The starting design was a three-helix minibinder set against a ubiquinone-binding protein from Candidatus Pelagibacterales.

Target sequence: MSSATIKKIIPCKKEQLIEMVLDIEKYPEFVPWCIEGKVSDRNEIEDLITFNGDLKVGKSILNETFSSHVSYYKEKDTIIVTNLDGPLKHLKNEWKFKEVNNSTQLEFFIDFELKNPILNGIMKKSFELGLNKIAKAFEVRAIKLFK

Starting binder: NEQKRELKRLLKFVRKEAREFLKEIGDKDPDAKEALEEILEFLDEIDEEADEIEDDEDADEKIAELRRKLRLAYIALAMLRKV

Predicted structure:
């Protein structure tokens, strides 16, 4: 069982970053291994927005769909993502946003486990090595969109 | 078995991409090199498992499971490569 955490300060407003993270249908534009993002069953009650997200990951005919449940807690400036279907046995993914002067501190936490235990070591290692590249892609995207 | 031949063709493709990336990084990134070598070993394991599948009633299901493993190995490779 291993987890990864990244903290970054991004020179964008909190609300802008939250909108960008929730807009998974745009992920193929800037997330290098994402082919498609789909949103379904969106619901909003008081301070909570929820939806199901399907991310198709890979390239060409070698791809896999990860289905997740997304919960955005408006008052906590927190996005929580859990697993619904696909190759994962478990997923806990948290995005926390905190205003810092003219910028936002983004905290990203992820812990996942594949159904196939042999692949867990390989996938976690590959993801950890690629995580800073993904974080950079989100930062570059945010600057491009909002600056 | 046609599904086994297709699986072997996809294995060859993924192995080729992993080896090309390994050449590209050389000794510049030892952690990525180690991860690529682990992926290559896993591809060899899939290949060996494929050879052990007999052409019986369960062959299609066993090949489908190996194909799922190959898809995930390719995603791991893609995460390393950033492109």
């Amino acid at each position: 069982m291993s987890s990864a955490t990244i903290k970054k300060i991004i020179p964008c407003k909190k609300e802008q970053l939250i909108e960008m993270v929730l807009d998974i249908e745009k992920y193929p534009e800037f997330v290098p291994w994402c082919i498609e993002g789909k949103v379904s069953d969106r619901n909003e009650i008081e301070d909570l927005i929820t939806f199901n997200g399907d991310l198709k990951v890979g390239k060409s005919i070698l791809n896999e769909t990860f289905s997740s449940h997304v919960s955005y807690y408006k008052e906590k400036d927190t996005i929580i993502v859990t697993n619904l279907d696909g190759p994962l046995k478990h997923l806990k993914n948290e995005w926390k946003f905190k205003e810092v002067n003219n910028s936002t501190q983004l905290e990203f936490f992820i812990d996942f486990e594949l159904k196939n235990p042999i692949l867990n070591g390989i996938m976690k290692k590959s993801f950890e090595l690629g995580l800073n590249k993904i974080a950079k892609a989100f930062e570059v995207r945010a600057i491009k969109l909002f600056k | 078995n046609e599904q086994k031949r297709e699986l072997k063709r996809l294995l060859k493709f993924v192995r080729k991409e992993a080896r090309e990336f390994l050449k590209e990084i050389g000794d510049k990134d030892p952690d990525a090199k180690e991860a690529l070598e682990e992926i290559l070993e896993f591809l060899d394991e899939i290949d060996e498992e494929a050879d052990e599948i007999e052409d019986d009633e369960d062959a299609d299901e066993k090949i489908a499971e190996l194909r799922r493993k190959l898809r995930l190995a390719y995603i791991a490779l893609a995460m390393l490569r950033k492109v």

Binder helix 3 made most of the contacts, lying between the target's V57–E64 stretch and its helix around M123. Binder helix 2 ran along that target helix, while helix 1 reached target I61 and L62. All structures and binding outcomes here were computed, not measured. Each mutant was built on and compared with the reference, the best design up to that point.

## Mutant 1

In A35→Y + I75→K, the original alanine lay against target K125, and the isoleucine against target V57, E64 and M123. Predicted affinity fell sharply, and the binder could not be placed reliably. Burying a lysine in a largely nonpolar site may have been costly, although the bulky tyrosine could also have been responsible.

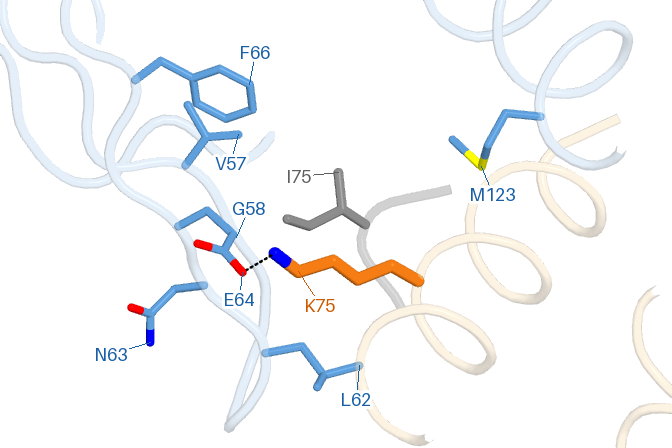
I75→K near target V57, E64 and M123, with the old side chain gray, the new one orange and target residues blue. Only one of the repeated predictions is pictured each time, with dashes for its possible hydrogen bonds; the description keeps to bonds found in a majority of the models.

## Mutant 2

L72→E replaced a leucine nestled among target P87, L119 and M123. The predicted effect was strongly negative. No dependable binding arrangement emerged, probably because these nonpolar neighbors could not compensate a carboxylate for losing its surrounding water.

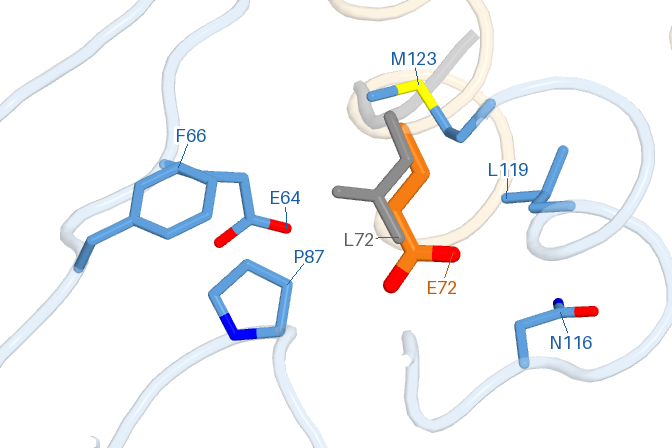
L72→E among target P87, L119 and M123.

## Mutant 3

V14→Y + M79→Y changed a valine that grazed target L62 and a methionine touching target W33, M123, S126 and F127. The modelled interaction became much weaker, leaving the binder's placement uncertain. A rigid ring may have fitted poorly where flexible methionine had been, but neither tyrosine was tested alone.

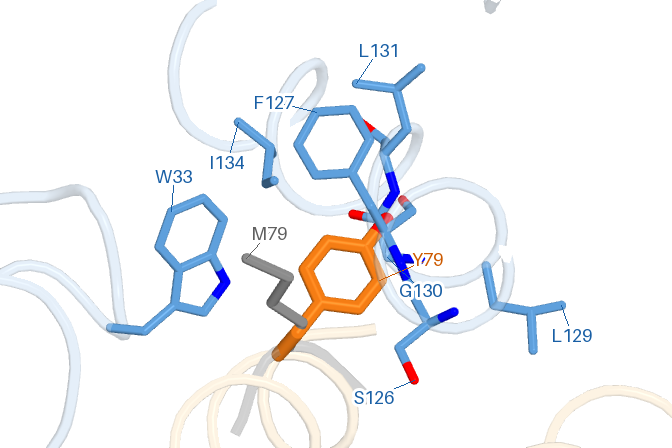
M79→Y, overlaid on the earlier design's pose, near target W33, S126 and F127.

## Mutant 4

A78→L enlarged an alanine that only just reached target W33. Predicted affinity increased, and this mutant became the reference. The leucine rested against target W33 and G58, apparently covering nonpolar surface that alanine had been too short to use.

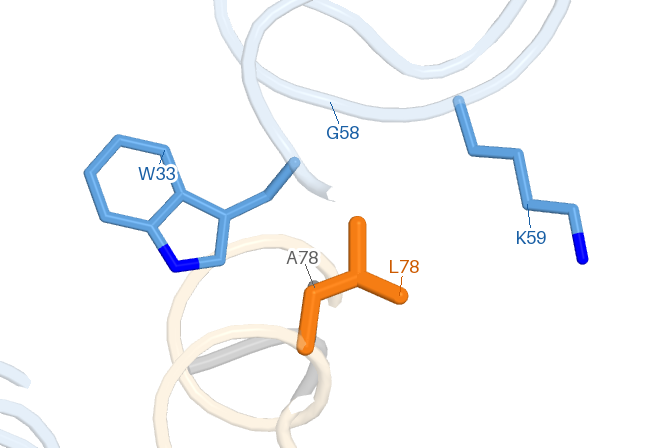
A78→L beside target W33, G58 and K59.

## Mutant 5

A76→R altered an alanine facing target M123. The modelled interaction got weaker. The arginine hydrogen-bonded to the backbone of target I122 and M123 and touched S126 and F127. However, binder F13 lost target L62, and the salt bridge to target K125 passed from binder E34 and E38 to D31. Making room for the long side chain probably shifted the binder, at a cost the new bonds did not repay.

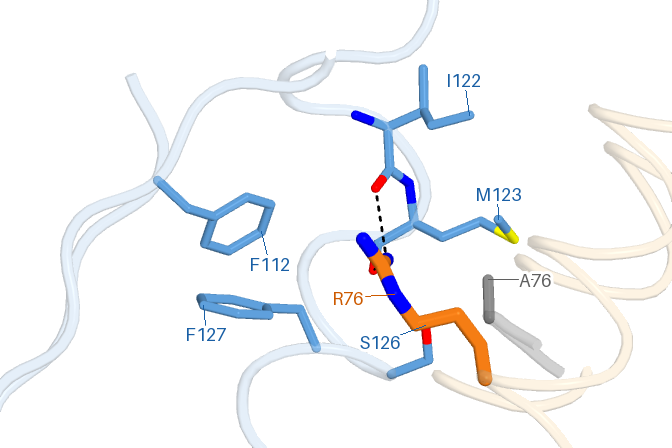
A76→R near target I122, M123, S126 and F127.

## Mutant 6

Next came R68→K + L78→F + L80→Y + R81→K. Binder R68 had brushed target E64, L78 had met W33 and G58, L80 had met S126 and L129, and R81 had no lasting partner. The predicted effect was negative. F78 kept only target W33 and Y80 only S126, while K81 bonded through backbone to target K133 but approached the like-charged K59. Binder L72 and I75 both lost target M123, suggesting that the combination disturbed central packing.

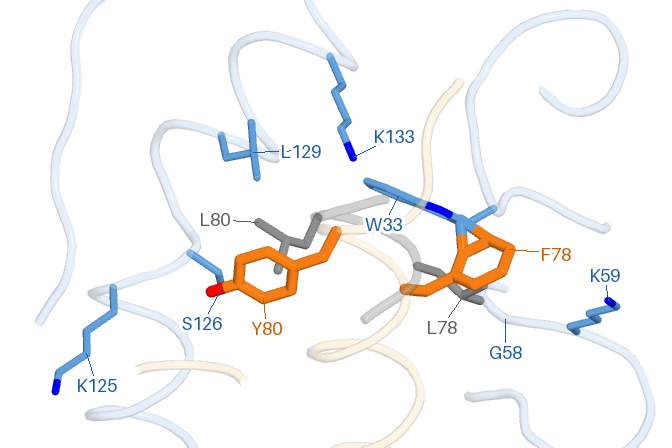
L78→F + L80→Y near target W33, G58, S126 and L129.

## Mutant 7

E6→N + E34→D + L78→I + M79→E involved a glancing contact with target I61, a salt bridge to K125, and the leucine and methionine adjoining target W33. Predicted affinity decreased steeply. Binder N6 and D34 found no stable partners, I78 preserved the leucine's contacts, and E79 retained target F127 but lost W33 and M123. Putting charge in this hydrophobic patch was a plausible cause, perhaps compounded by the missing salt bridge.

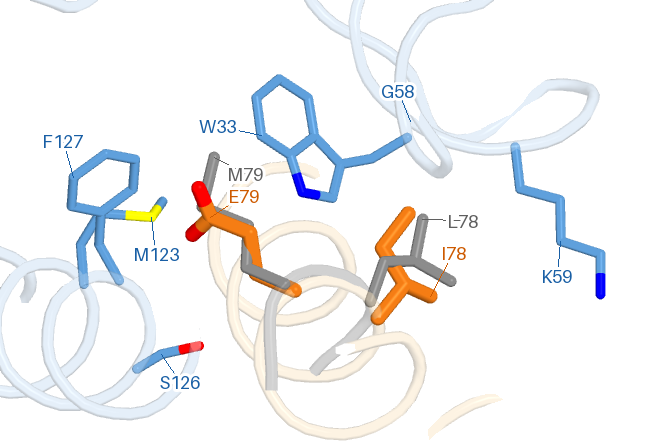
M79→E + L78→I near target W33, G58, M123 and F127.

## Mutant 8

In D27→R + I46→V + K69→Y + R71→S, the first two positions had no consistent target contact, and K69 skimmed target N116 and L119. Binder R71 touched target L62–E64, bonding to the N63 backbone and forming a salt bridge with E64. The modelled interaction grew stronger, and all four mutations were carried forward.

Y69 settled against target N116 and L119, while S71 gave up the salt bridge but kept the backbone bond. Binder R67 gained a hydrogen bond to the target I61 backbone, R68 reached E64, and I75 reached G58. Helix 3 may have seated more closely, though no single mutation could be credited.

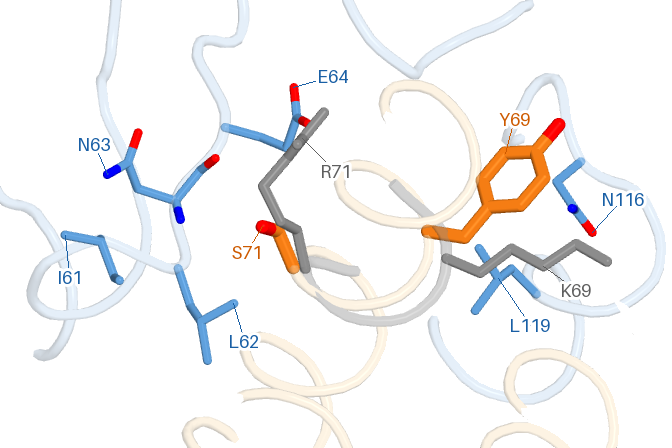
R71→S + K69→Y near target L62, N63, E64, N116 and L119.

## Mutant 9

S71→K + Y74→F changed the serine bonded to target N63 and a tyrosine lying on target K59 and L62. Predicted affinity went down. F74 kept both neighbors, but K71 touched target L62 and E64 without the N63 bond, and binder R67, R68 and L70 lost contacts. Weaker anchoring along this edge was a likely explanation.

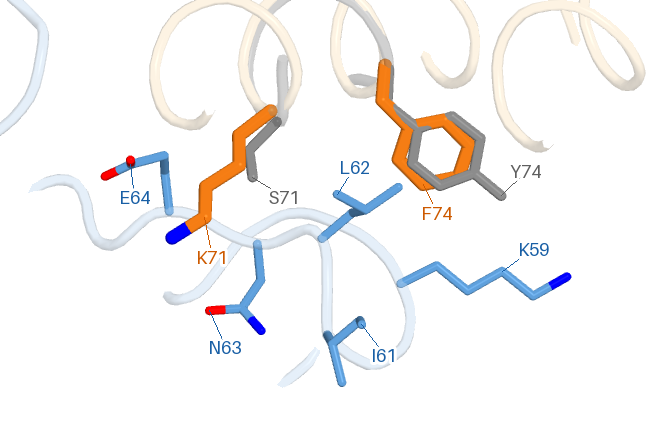
S71→K + Y74→F beside target K59 and I61–E64.

## Mutant 10

V14→M + E34→D + M79→Y + L80→E replaced, respectively, a marginal contact with target L62, the salt bridge to K125, a methionine beside W33 and F127, and a leucine on S126 and L129. The predicted effect was heavily negative.

M14 reached target L62, but D34 hardly met K125. Y79 traded target M123, S126 and F127 for P32, G130 and I134, keeping W33 and adding backbone bonds. E80 hydrogen-bonded to target S126 but left L129, and binder L72 lost M123. The added polar bonds apparently could not replace the original packing.

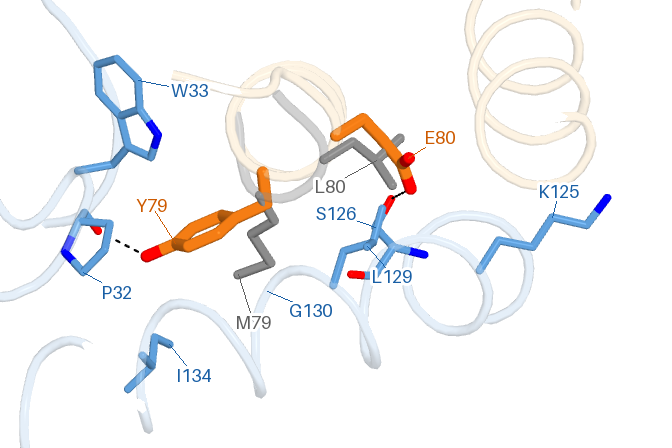
M79→Y + L80→E near target P32, W33, S126, L129 and I134.

## Mutant 11

F13→Y + D31→I + A35→V + A73→Y changed residues touching target L62, L129, K125 and, faintly, L119, in that order. The modelled interaction weakened. I31 and V35 kept their partners and Y73 leaned on target L119, but Y13 drew back from L62. Binder F42 lost target L119 and E34 lost its salt bridge, so the added bulk may have displaced helix 2.

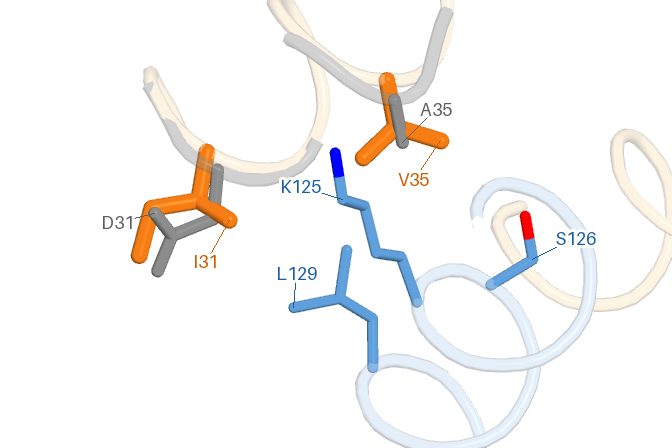
A35→V + D31→I near target K125, S126 and L129.

## Mutant 12

A35→V + Y69→D altered the alanine on target K125 and the tyrosine on target N116 and L119. The predicted effect was positive, making this the new reference. V35 stayed on target K125, while D69 hydrogen-bonded to N116 and still touched L119. Binder A76 also gained a backbone bond to target S126. Aspartate plausibly suited the polar asparagine, although the valine's share was not isolated.

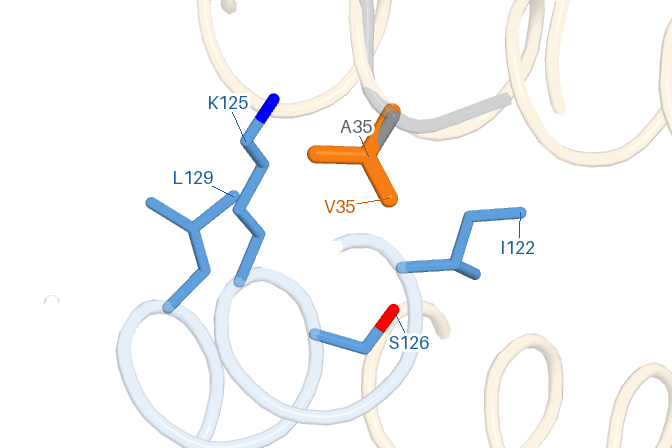
A35→V beside target I122, K125, S126 and L129.

## Mutant 13

F13→Y added a hydroxyl to the ring resting on target L62. Predicted affinity was essentially unchanged, and the reference stayed. Y13 only grazed target K59 and L62, suggesting that close contact here mattered little.

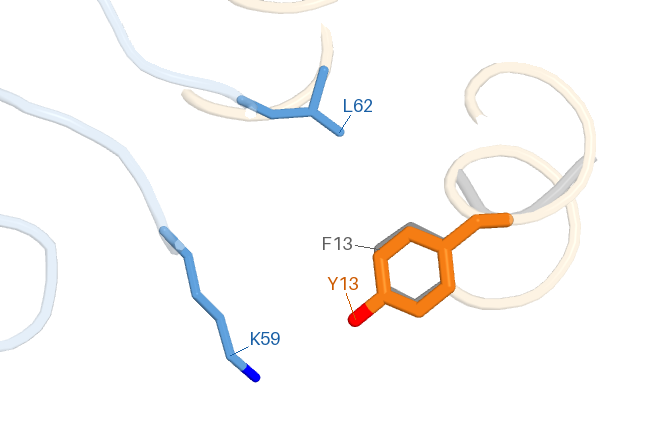
F13→Y near target K59 and L62.

## Mutant 14

In L10→E + I39→L + E45→L + V83→G, the old residues touched target I61 and L62, I122, I118 (lightly), and K133 and I134, respectively. The modelled interaction held about level. The first three positions kept their partners, G83 instead made a backbone bond to target W33, and binder R67 lost its bond to I61. These outlying positions seemed tolerant, unless gains and losses cancelled.

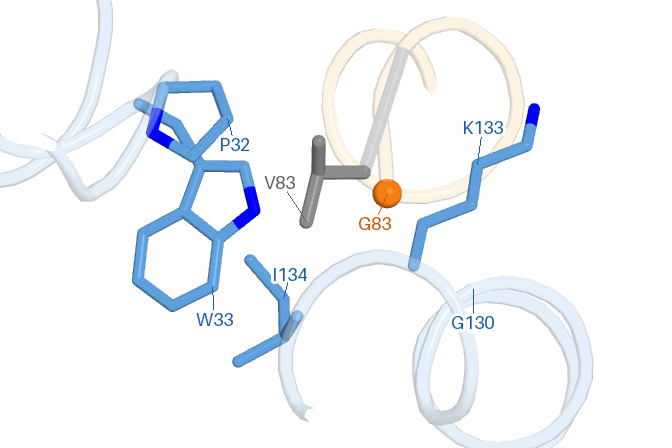
V83→G near target W33, K133 and I134.

## Mutant 15

F13→Y + A73→S changed the ring on target L62 and an alanine at the fringe of target L119. The predicted effect was neutral. Both new residues made only faint contact, and binder S71 reached target E64. Neither hydroxyl found a target hydrogen bond, consistent with the lack of gain.

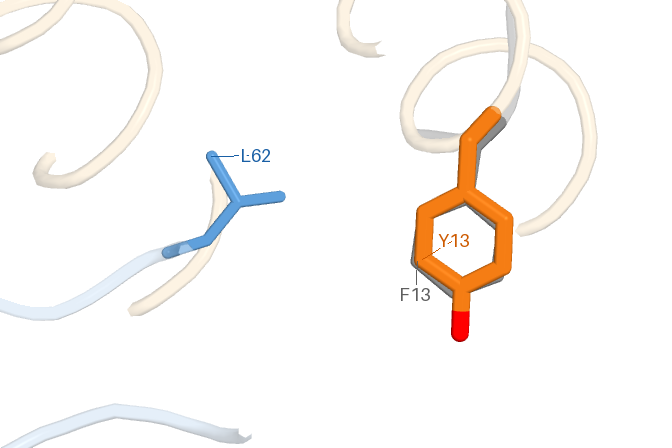
F13→Y beside target L62.

## Mutant 16

This mutant carried F13→W + Y74→F + A76→L + L78→M. Binder F13 had touched target L62, Y74 had touched K59 and L62, A76 had met M123 and S126, and L78 had covered W33, G58 and K59. Predicted affinity decreased. Both aromatics kept their partners, but M78 lost target K59. L76 reached target L119 and I122 but lost the S126 bond, while binder L72 lost M123. As with arginine, a larger residue at 76 may have crowded the interface.

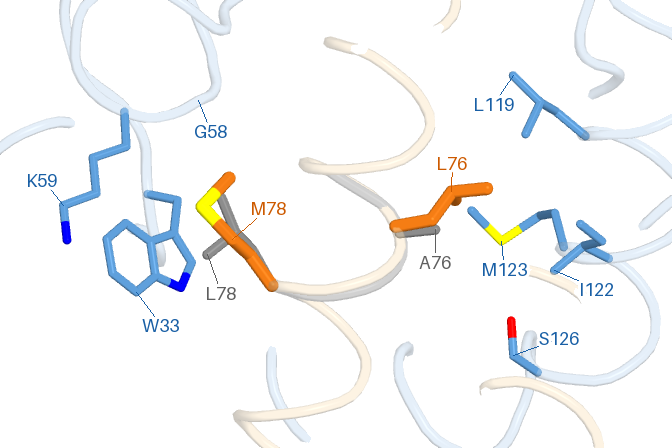
L78→M + A76→L near target W33, G58, L119, I122 and M123.

## Mutant 17

S71→N + V83→A replaced the serine beside target L62 and N63 and the valine on target K133 and I134. The modelled interaction hardly changed. N71 hydrogen-bonded to target E64 and the N63 backbone, and A83 made a backbone bond to K133. Binder I75 lost target G58, and reduced packing may have offset the new bonds.

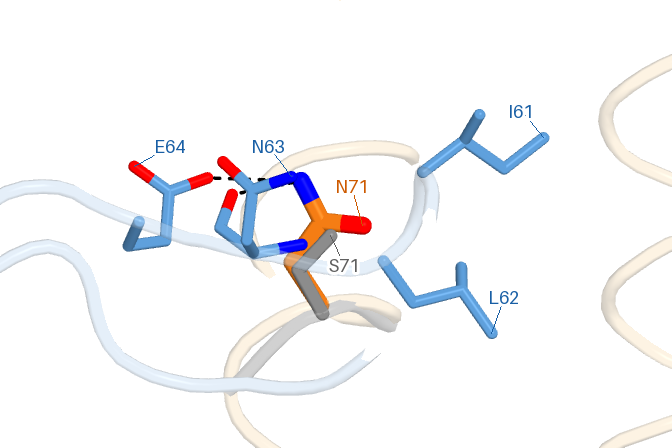
S71→N beside target I61–E64.

## Mutant 18

L72→F + A73→V + I75→L + A76→L changed four helix 3 residues. Binder L72 had touched target E64, P87, L119 and M123, and A73 had skimmed L119. Binder I75 had met target V57, G58, E64 and M123, and A76 had met M123 and S126. Predicted affinity dropped greatly.

F72 reached target F66 and L114, V73 met L119, and L76 added I122 but lost the S126 bond. L75 gained target W33 but kept only V57 of its old partners, and binder M79 lost F127. Although every replacement was hydrophobic, together they probably overfilled the site.

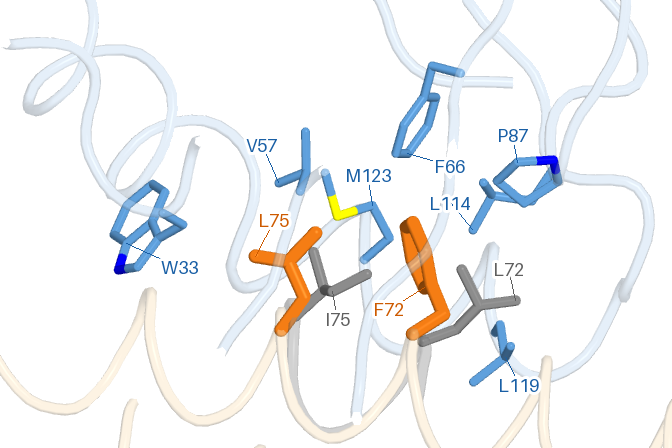
L72→F + I75→L near target W33, V57, F66, P87, L119 and M123.

## What the predictions favor

The best design overall was mutant 12, which differed from the start by D27→R + A35→V + I46→V + K69→D + R71→S + A78→L. Its modelled interaction was much stronger, with a confidently predicted interface.

Final binder: NEQKRELKRLLKFVRKEAREFLKEIGRKDPDAKEVLEEILEFLDEVDEEADEIEDDEDADEKIAELRRDLSLAYIALLMLRKV

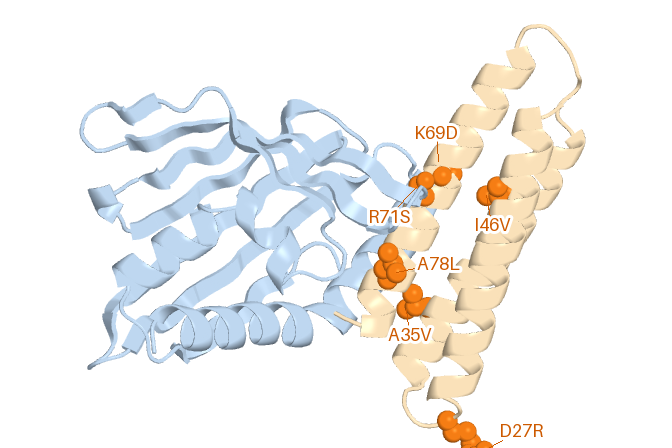
The final complex, with the target pale blue, the binder pale orange and side chains that differ from the start as orange spheres.

The predictions favored a closely fitted aliphatic face on binder helix 3: L72 against target P87, L119 and M123, I75 against V57 and M123, and L78 and M79 beside W33. Single mutations supported leucine at 72 and 78 and a small residue at 76. The evidence for I75 and M79 came only from combinations.

Around that core, the favored design placed aspartate at 69 beside target N116 and a short polar residue at 71 beside N63. Binder I39 and F42 covered target I122, E38 paired with K125, and L80 covered L129. Binder positions 10, 13 and 83 appeared more forgiving.

The changes to avoid, on these predictions, were charge at 72, 75 or 79, bulk at 76, and aromatic rings in place of the aliphatic residues at 72 and 78–80, especially when central hydrophobic packing was lost in exchange for extra hydrogen bonds.